A binder for this site on the SPIN-DOC-like zinc-finger domain-containing protein of Intoshia linei faced a mixed surface. Exposed leucine, methionine and tyrosine side chains lay among polar glutamines and beside a loop with two adjacent aspartates, so the problem was to cover the greasy parts without stranding polar groups or crowding like charges.

Target sequence: MGKRTFFNDEWTKKYGVVSQNDKALCIIDDCMQTLVRDSYVIKRHFQNSHHITKSDEVIGRQVKIYFDQLKSTINLQVEEEKNWKRIIETSLLLSIFSIFYLS

Starting nanobody: QVQLVESGGGLVQAGGSLRLSCGASGTTSNPYGPGWYRQASGKQRELVASINTLGDTKYADSVKGRFTISRDNAKNTVYLQMNSLKPEDTAVYYCKAYFIVNGLPQAYWGQGTQVTVSS

All structures and binding effects here came from computational prediction, so they are plausible estimates rather than measurements. Numbering runs sequentially along each chain, not by an antibody scheme. Every mutation was in the binder, and each mutant was compared with the parent sequence, meaning the best design up to that point.

## Mutant 1: Leu54Asn/Gly103Ala

Leu54 in CDR2 rested against target Gln62, while Gly103 in CDR3 grazed target Leu70 and Gln77. Predicted affinity decreased, and the pair was dropped. The mutant could not be placed reliably, leaving the cause unclear.

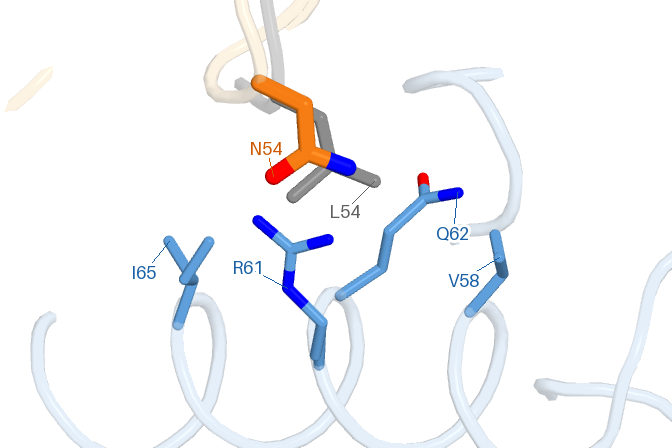
Leu54Asn laid onto the parent's pose near target Val58, Arg61, Gln62 and Ile65, with the old side chain gray, the new one orange and target residues blue. Each close-up shows one of several predicted models, with close polar atoms joined by dashes; some don't hold up in repeat predictions, and the text doesn't count them.

## Mutant 2: Ile100Asn

Ile100 in CDR3 lay along a target helix, touching Tyr66, Gln69, Leu70 and Thr73. Predicted affinity was about the same, and the parent stayed. The binding geometry was uncertain, so this was weak evidence that a polar residue suited the spot.

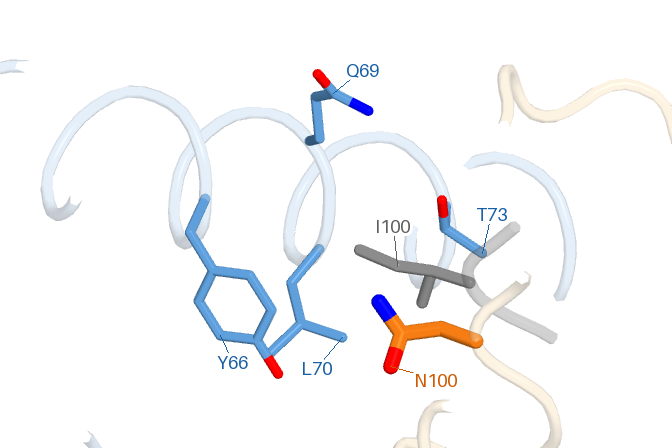
Ile100Asn with target Tyr66, Gln69, Leu70 and Thr73.

## Mutant 3: Tyr32Gly/Thr53Asn

Tyr32 in CDR1 spanned target Asp30, Met32, Tyr66 and Gln69. Thr53 in CDR2 touched target Ile65 and made a backbone hydrogen bond to target Asp30. The pair decreased predicted affinity and was discarded. No dependable pose emerged; losing the broad aromatic ring was a plausible cause, though not an isolated one.

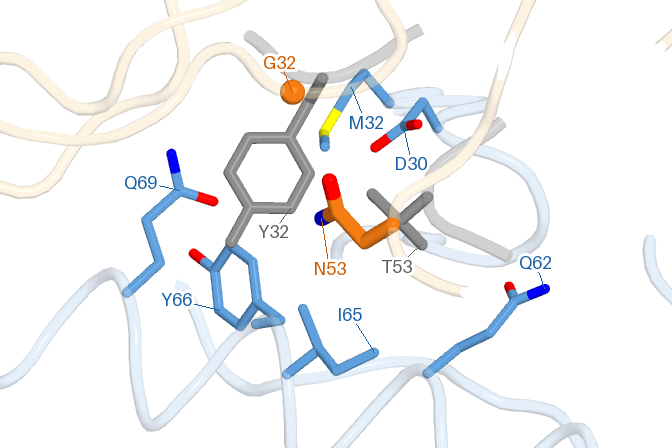
Tyr32Gly/Thr53Asn with target Asp30, Met32, Ile65, Tyr66 and Gln69.

## Mutant 4: Gly103Phe/Leu104Val

Gly103 skimmed target Leu70 and Gln77, and its neighbor Leu104 leaned on target Gln20. Predicted affinity held roughly steady, so the parent remained.

Phe103 reached target Leu70 and Ile74, and binder Tyr32 gained a hydrogen bond to the backbone of target Tyr66. However, Val104 only brushed target Gln20, Ile100 left target Thr73, and binder Asn102 lost its hydrogen bond to target Gln77. Gains and losses apparently cancelled.

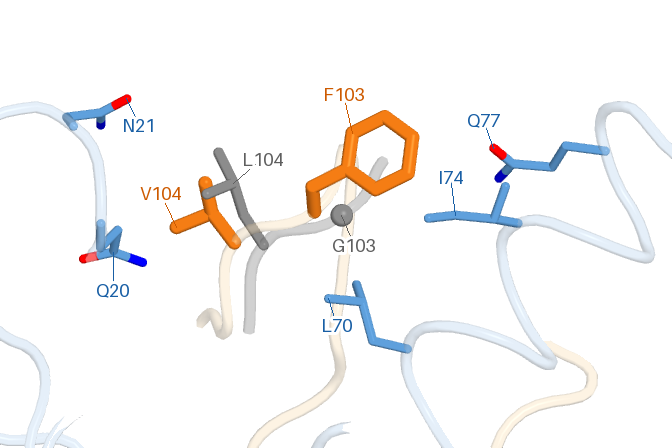
Gly103Phe/Leu104Val with target Gln20, Leu70, Ile74 and Gln77.

## Mutant 5: Ser29Asp/Gly33Ser

In CDR1, Ser29 touched target Gln69, and the Gly33 backbone hydrogen-bonded to target Asp30. Predicted affinity decreased, and neither mutation was kept. Without a trustworthy pose, the loss could not be traced to either.

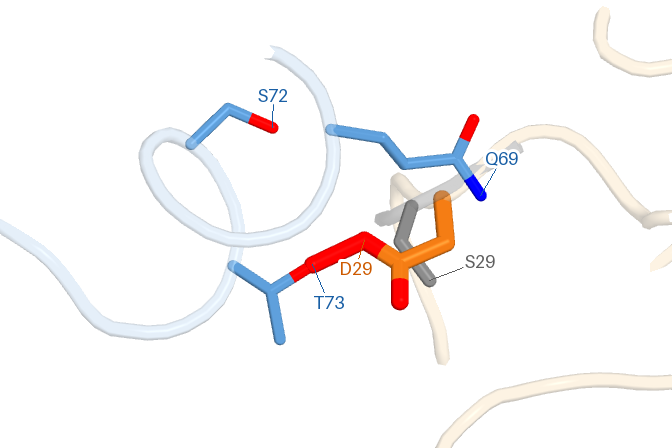
Ser29Asp with target Gln69, Ser72 and Thr73.

## Mutant 6: Pro105Ile

Pro105 in CDR3 sat against Leu25 and Met32 on the target's strands. Predicted affinity increased, and this mutant became the parent sequence.

Ile105 kept both contacts, added target Tyr66 and formed a backbone hydrogen bond to target Gln20. Unlike proline, isoleucine has a backbone NH to donate, and its branched side chain probably covered the hydrophobic patch better. Together these seemed to outweigh a hydrogen bond lost between binder Asn52 and target Asp29.

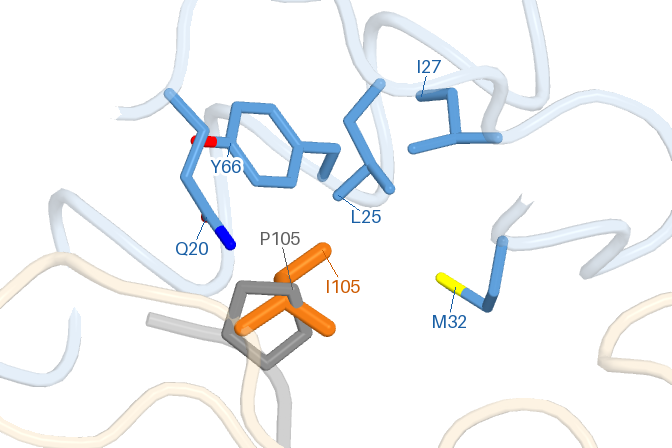
Pro105Ile with target Gln20, Leu25, Met32 and Tyr66.

## Mutant 7: Gly33His/Leu54Thr

Gly33 held target Asp30 through its backbone, and Leu54 contacted target Gln62. A large decrease in predicted affinity ruled the pair out. The pose was unreliable, though a bulky ring might have been hard to fit beside the aspartate loop.

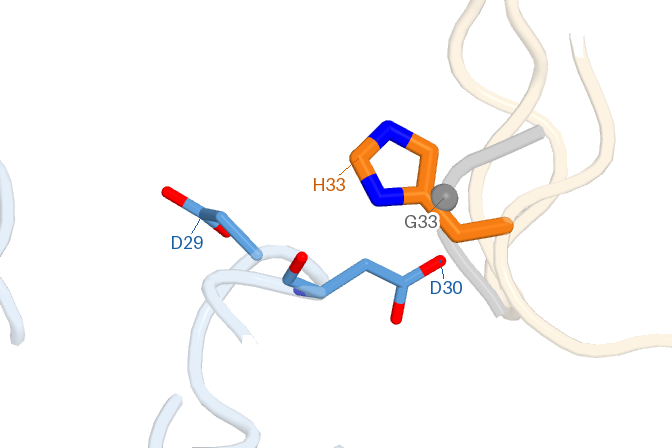
Gly33His with target Asp29 and Asp30.

## Mutant 8: Gly33Asp

Here the glycine bonded to target Asp30 was changed alone. Predicted affinity decreased sharply, and the parent stood. Although no convincing complex was modelled, a carboxylate beside target Asp29 and Asp30 would likely have been repelled.

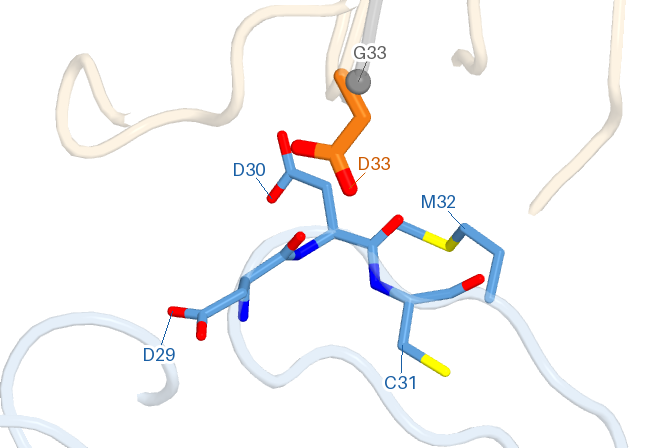
Gly33Asp laid onto the parent's pose near target Asp29, Asp30, Cys31 and Met32.

## Mutant 9: Ser29Lys/Asn30Gly

In the current parent, Ser29 only grazed target Gln69, while binder Asn30 made a backbone hydrogen bond to it. Predicted affinity decreased, and the mutant was set aside.

Lys29 hydrogen-bonded to target Ser72 and touched target Leu76, and Leu54 reached target Arg61, but Gly30 lost the bond to target Gln69. That loss, or a more flexible loop, may have cost more than the new contacts returned.

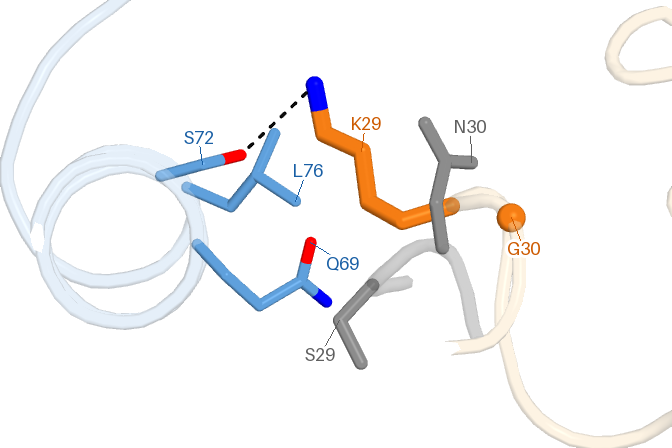
Ser29Lys/Asn30Gly with target Gln69, Ser72 and Leu76, the old binder laid onto the new pose.

## Mutant 10: Leu54Ser

Leu54 offered target Gln62 only a nonpolar contact. Predicted affinity was essentially unchanged, and leucine stayed. Ser54 hydrogen-bonded to target Gln62, and Thr53 gained a hydrogen bond to target Asp30, suggesting an even trade of packing for polar contacts.

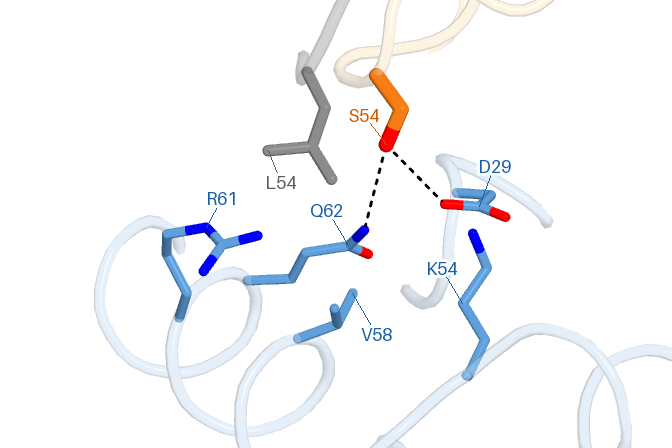
Leu54Ser with target Val58, Arg61 and Gln62.

## Mutant 11: Leu54Gly/Tyr98Thr

Leu54 met target Gln62, and Tyr98 in CDR3 covered target Met32. With both shortened, predicted affinity decreased, and the parent was retained.

Neither new residue kept a consistent hold on the target. Thr53 again bonded to target Asp30 and Ile105 pressed against target Gln20, but this evidently did not replace the lost packing.

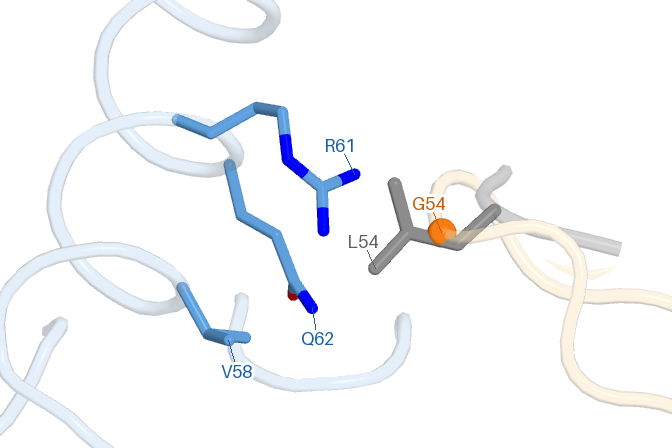
Leu54Gly with target Val58, Arg61 and Gln62.

## Mutant 12: Ile51Tyr/Gly103Val

Ile51 in CDR2 made slight contact with target Asp30, as did Gly103 with target Leu70. Predicted affinity decreased greatly, and both were rejected. No reliable pose explained why; bulk alone at 103 seemed an unlikely cause, since phenylalanine had been accommodated there.

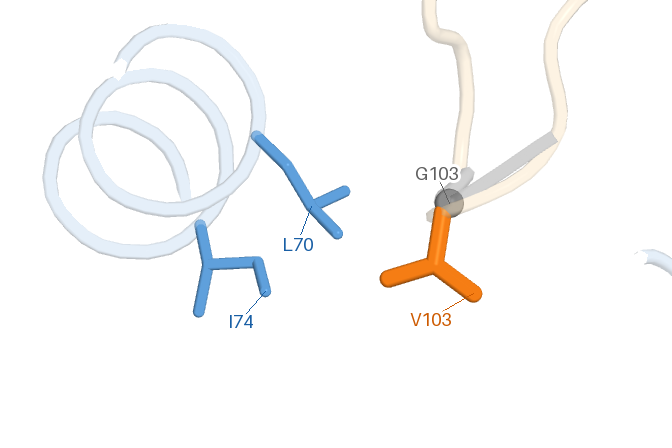
Gly103Val with target Leu70 and Ile74.

## Mutant 13: Tyr32Phe/Leu54His

Tyr32 contacted target Asp30, Met32, Tyr66 and Gln69, hydrogen-bonding to the last, while Leu54 lay against target Gln62. The pair increased predicted affinity and was carried forward.

Phe32 lost the hydrogen bond but kept the packing. His54 both rested against and hydrogen-bonded to target Gln62, and Thr53 gained its extra bond to target Asp30. Histidine may have combined what leucine and serine each offered, although neither mutation was tested alone.

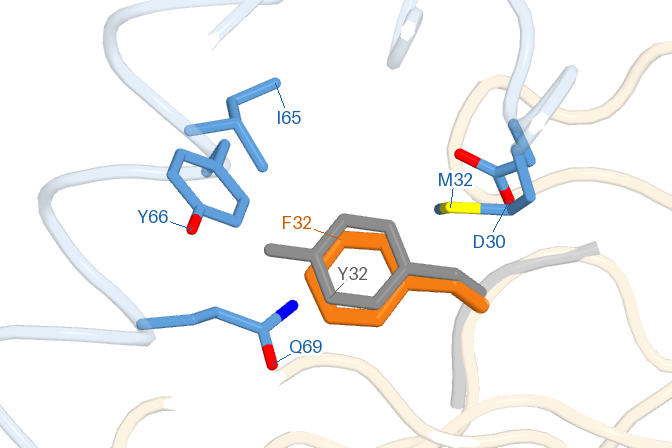
Tyr32Phe with target Asp30, Met32, Tyr66 and Gln69.

## Mutant 14: Asn30Gln/Leu104Pro

Binder Asn30 now only brushed target Gln69, and Leu104 still touched target Gln20. Predicted affinity decreased, so the parent was unchanged.

Gln30 made a backbone hydrogen bond to target Gln69, and Pro104 kept the contact with target Gln20. These contacts did not explain the decrease, though proline might have strained CDR3.

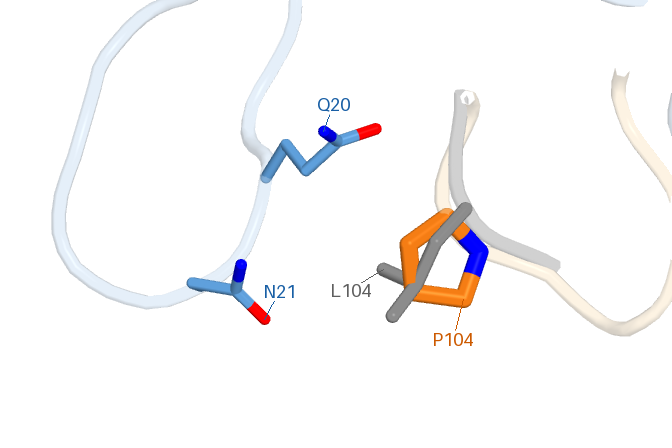
Leu104Pro with target Gln20 and Asn21.

## Mutant 15: Ile100Asp/Ile105Leu

Ile100 lay on target Tyr66, Gln69, Leu70 and Thr73. Ile105 covered target Leu25, Met32 and Tyr66, with its backbone bonded to target Gln20. The result was a steep decrease in predicted affinity, and both isoleucines stayed.

The mutant could not be positioned with confidence. Burying a charge against target Leu70 was the likelier problem, but leucine's different branching could also have mattered.

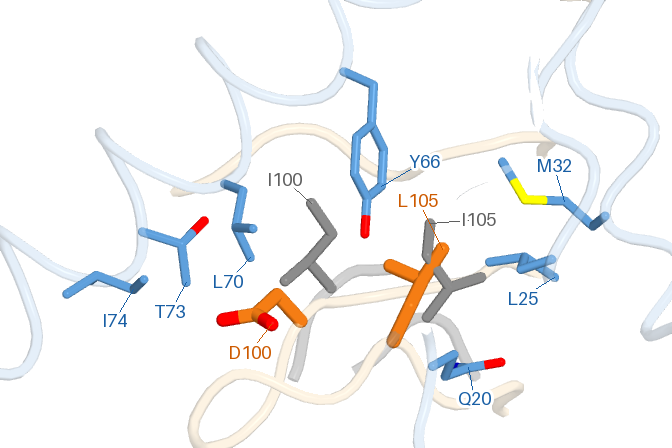
Ile100Asp/Ile105Leu with target Leu25, Met32, Tyr66, Leu70 and Thr73.

## Mutant 16: Asn52Pro/Ile100Asn

Asn52 in CDR2 nestled against target Asp29 and Asp30, while Ile100 had the same helix contacts as before. Predicted affinity decreased strongly, and the pair was dropped.

Pro52 still touched both aspartates, and His54 reached target Ile65. Asn100 kept target Leu70 and Thr73 and made a backbone hydrogen bond to target Gln77, but lost target Tyr66 and Gln69. Because Ile100Asn alone had been roughly neutral in an earlier parent, suspicion fell on proline or the combination.

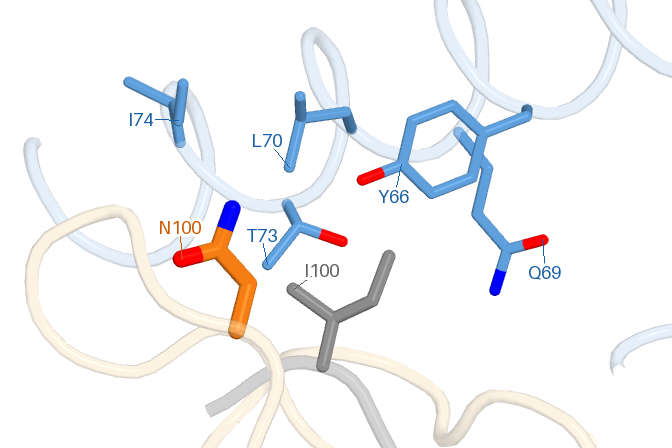
Ile100Asn with target Tyr66, Gln69, Leu70 and Thr73.

## Mutant 17: Asn30His/Gly33Asn

Binder Asn30 lightly touched target Gln69, and Gly33 made its backbone hydrogen bond to target Asp30. Predicted affinity increased, making this the new parent sequence.

His30 settled against target Gln69, while Asn33 kept the backbone bond and added packing against target Asp30. Binder Thr28 also reached target Leu76, and Asn52 hydrogen-bonded to the backbone of target Asp29. Asparagine resembles aspartate in size but is uncharged, which pointed to charge as the trouble with Gly33Asp. Credit for the gain could not be divided between the two mutations.

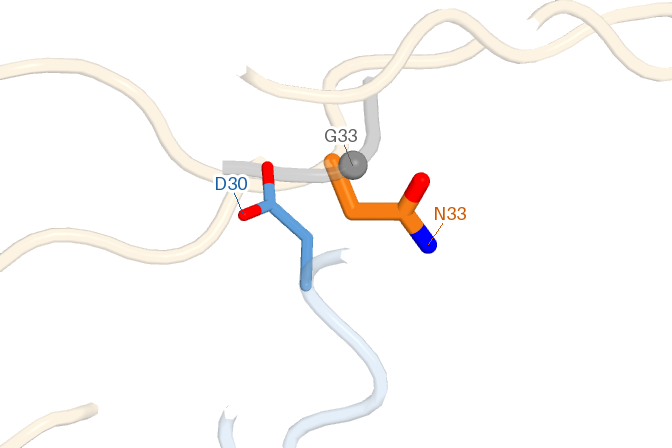
Gly33Asn with target Asp30.

## Mutant 18: Asn33Ser

Asn33 touched target Asp30 and held it through a backbone hydrogen bond. Predicted affinity decreased, and asparagine was kept. Ser33 preserved both interactions, so the contacts gave no clear explanation; the larger amide may simply have fitted better.

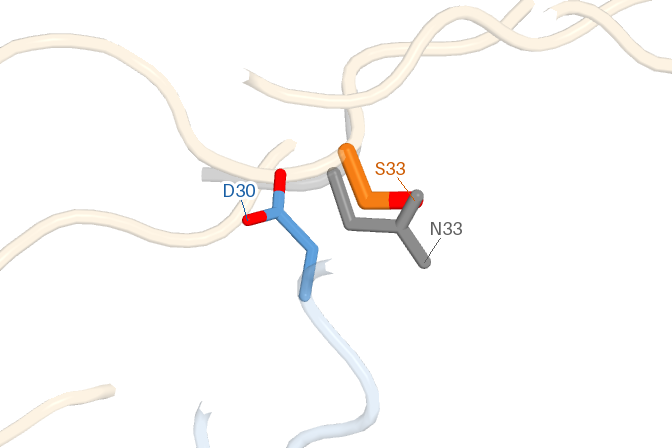
Asn33Ser with target Asp30.

## What the predictions favored

The best design was mutant 17, carrying Asn30His/Tyr32Phe/Gly33Asn/Leu54His/Pro105Ile. Its predicted affinity was far above that of the start, and its interface was modelled with confidence.

Final sequence: QVQLVESGGGLVQAGGSLRLSCGASGTTSHPFNPGWYRQASGKQRELVASINTHGDTKYADSVKGRFTISRDNAKNTVYLQMNSLKPEDTAVYYCKAYFIVNGLIQAYWGQGTQVTVSS

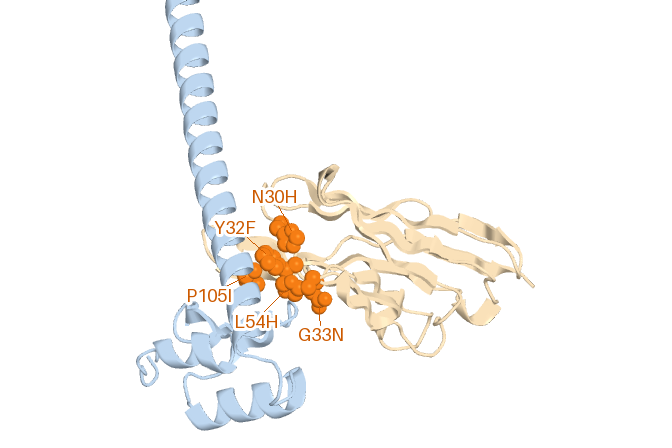
The whole final complex, with the target pale blue, the binder pale orange and side chains that differ from the start as orange spheres.

Over target Leu25, Met32, Tyr66 and Leu70, the predictions favored hydrophobic coverage from binder Phe32, Tyr98, Ile100 and Ile105. Isoleucine at 105, with its backbone bond to target Gln20, was the only improvement isolated by a single mutation.

Around target Asp29 and Asp30, they favored neutral polar residues: binder Asn33, Asn52 and Thr53. Binder Asp56 remained near the like charge of target Asp29 and was never varied. At the target's glutamines, the best design placed His54 on Gln62, His30 on Gln69, Leu104 on Gln20 and Asn102 on Gln77.

The clearest thing to avoid was a negative charge at binder position 33, and serine there also fell short of asparagine. Less certainly, because they came in pairs, the predictions disfavored aspartate at 100, proline at 52 or 104, and removal of the aromatic rings at 32 and 98.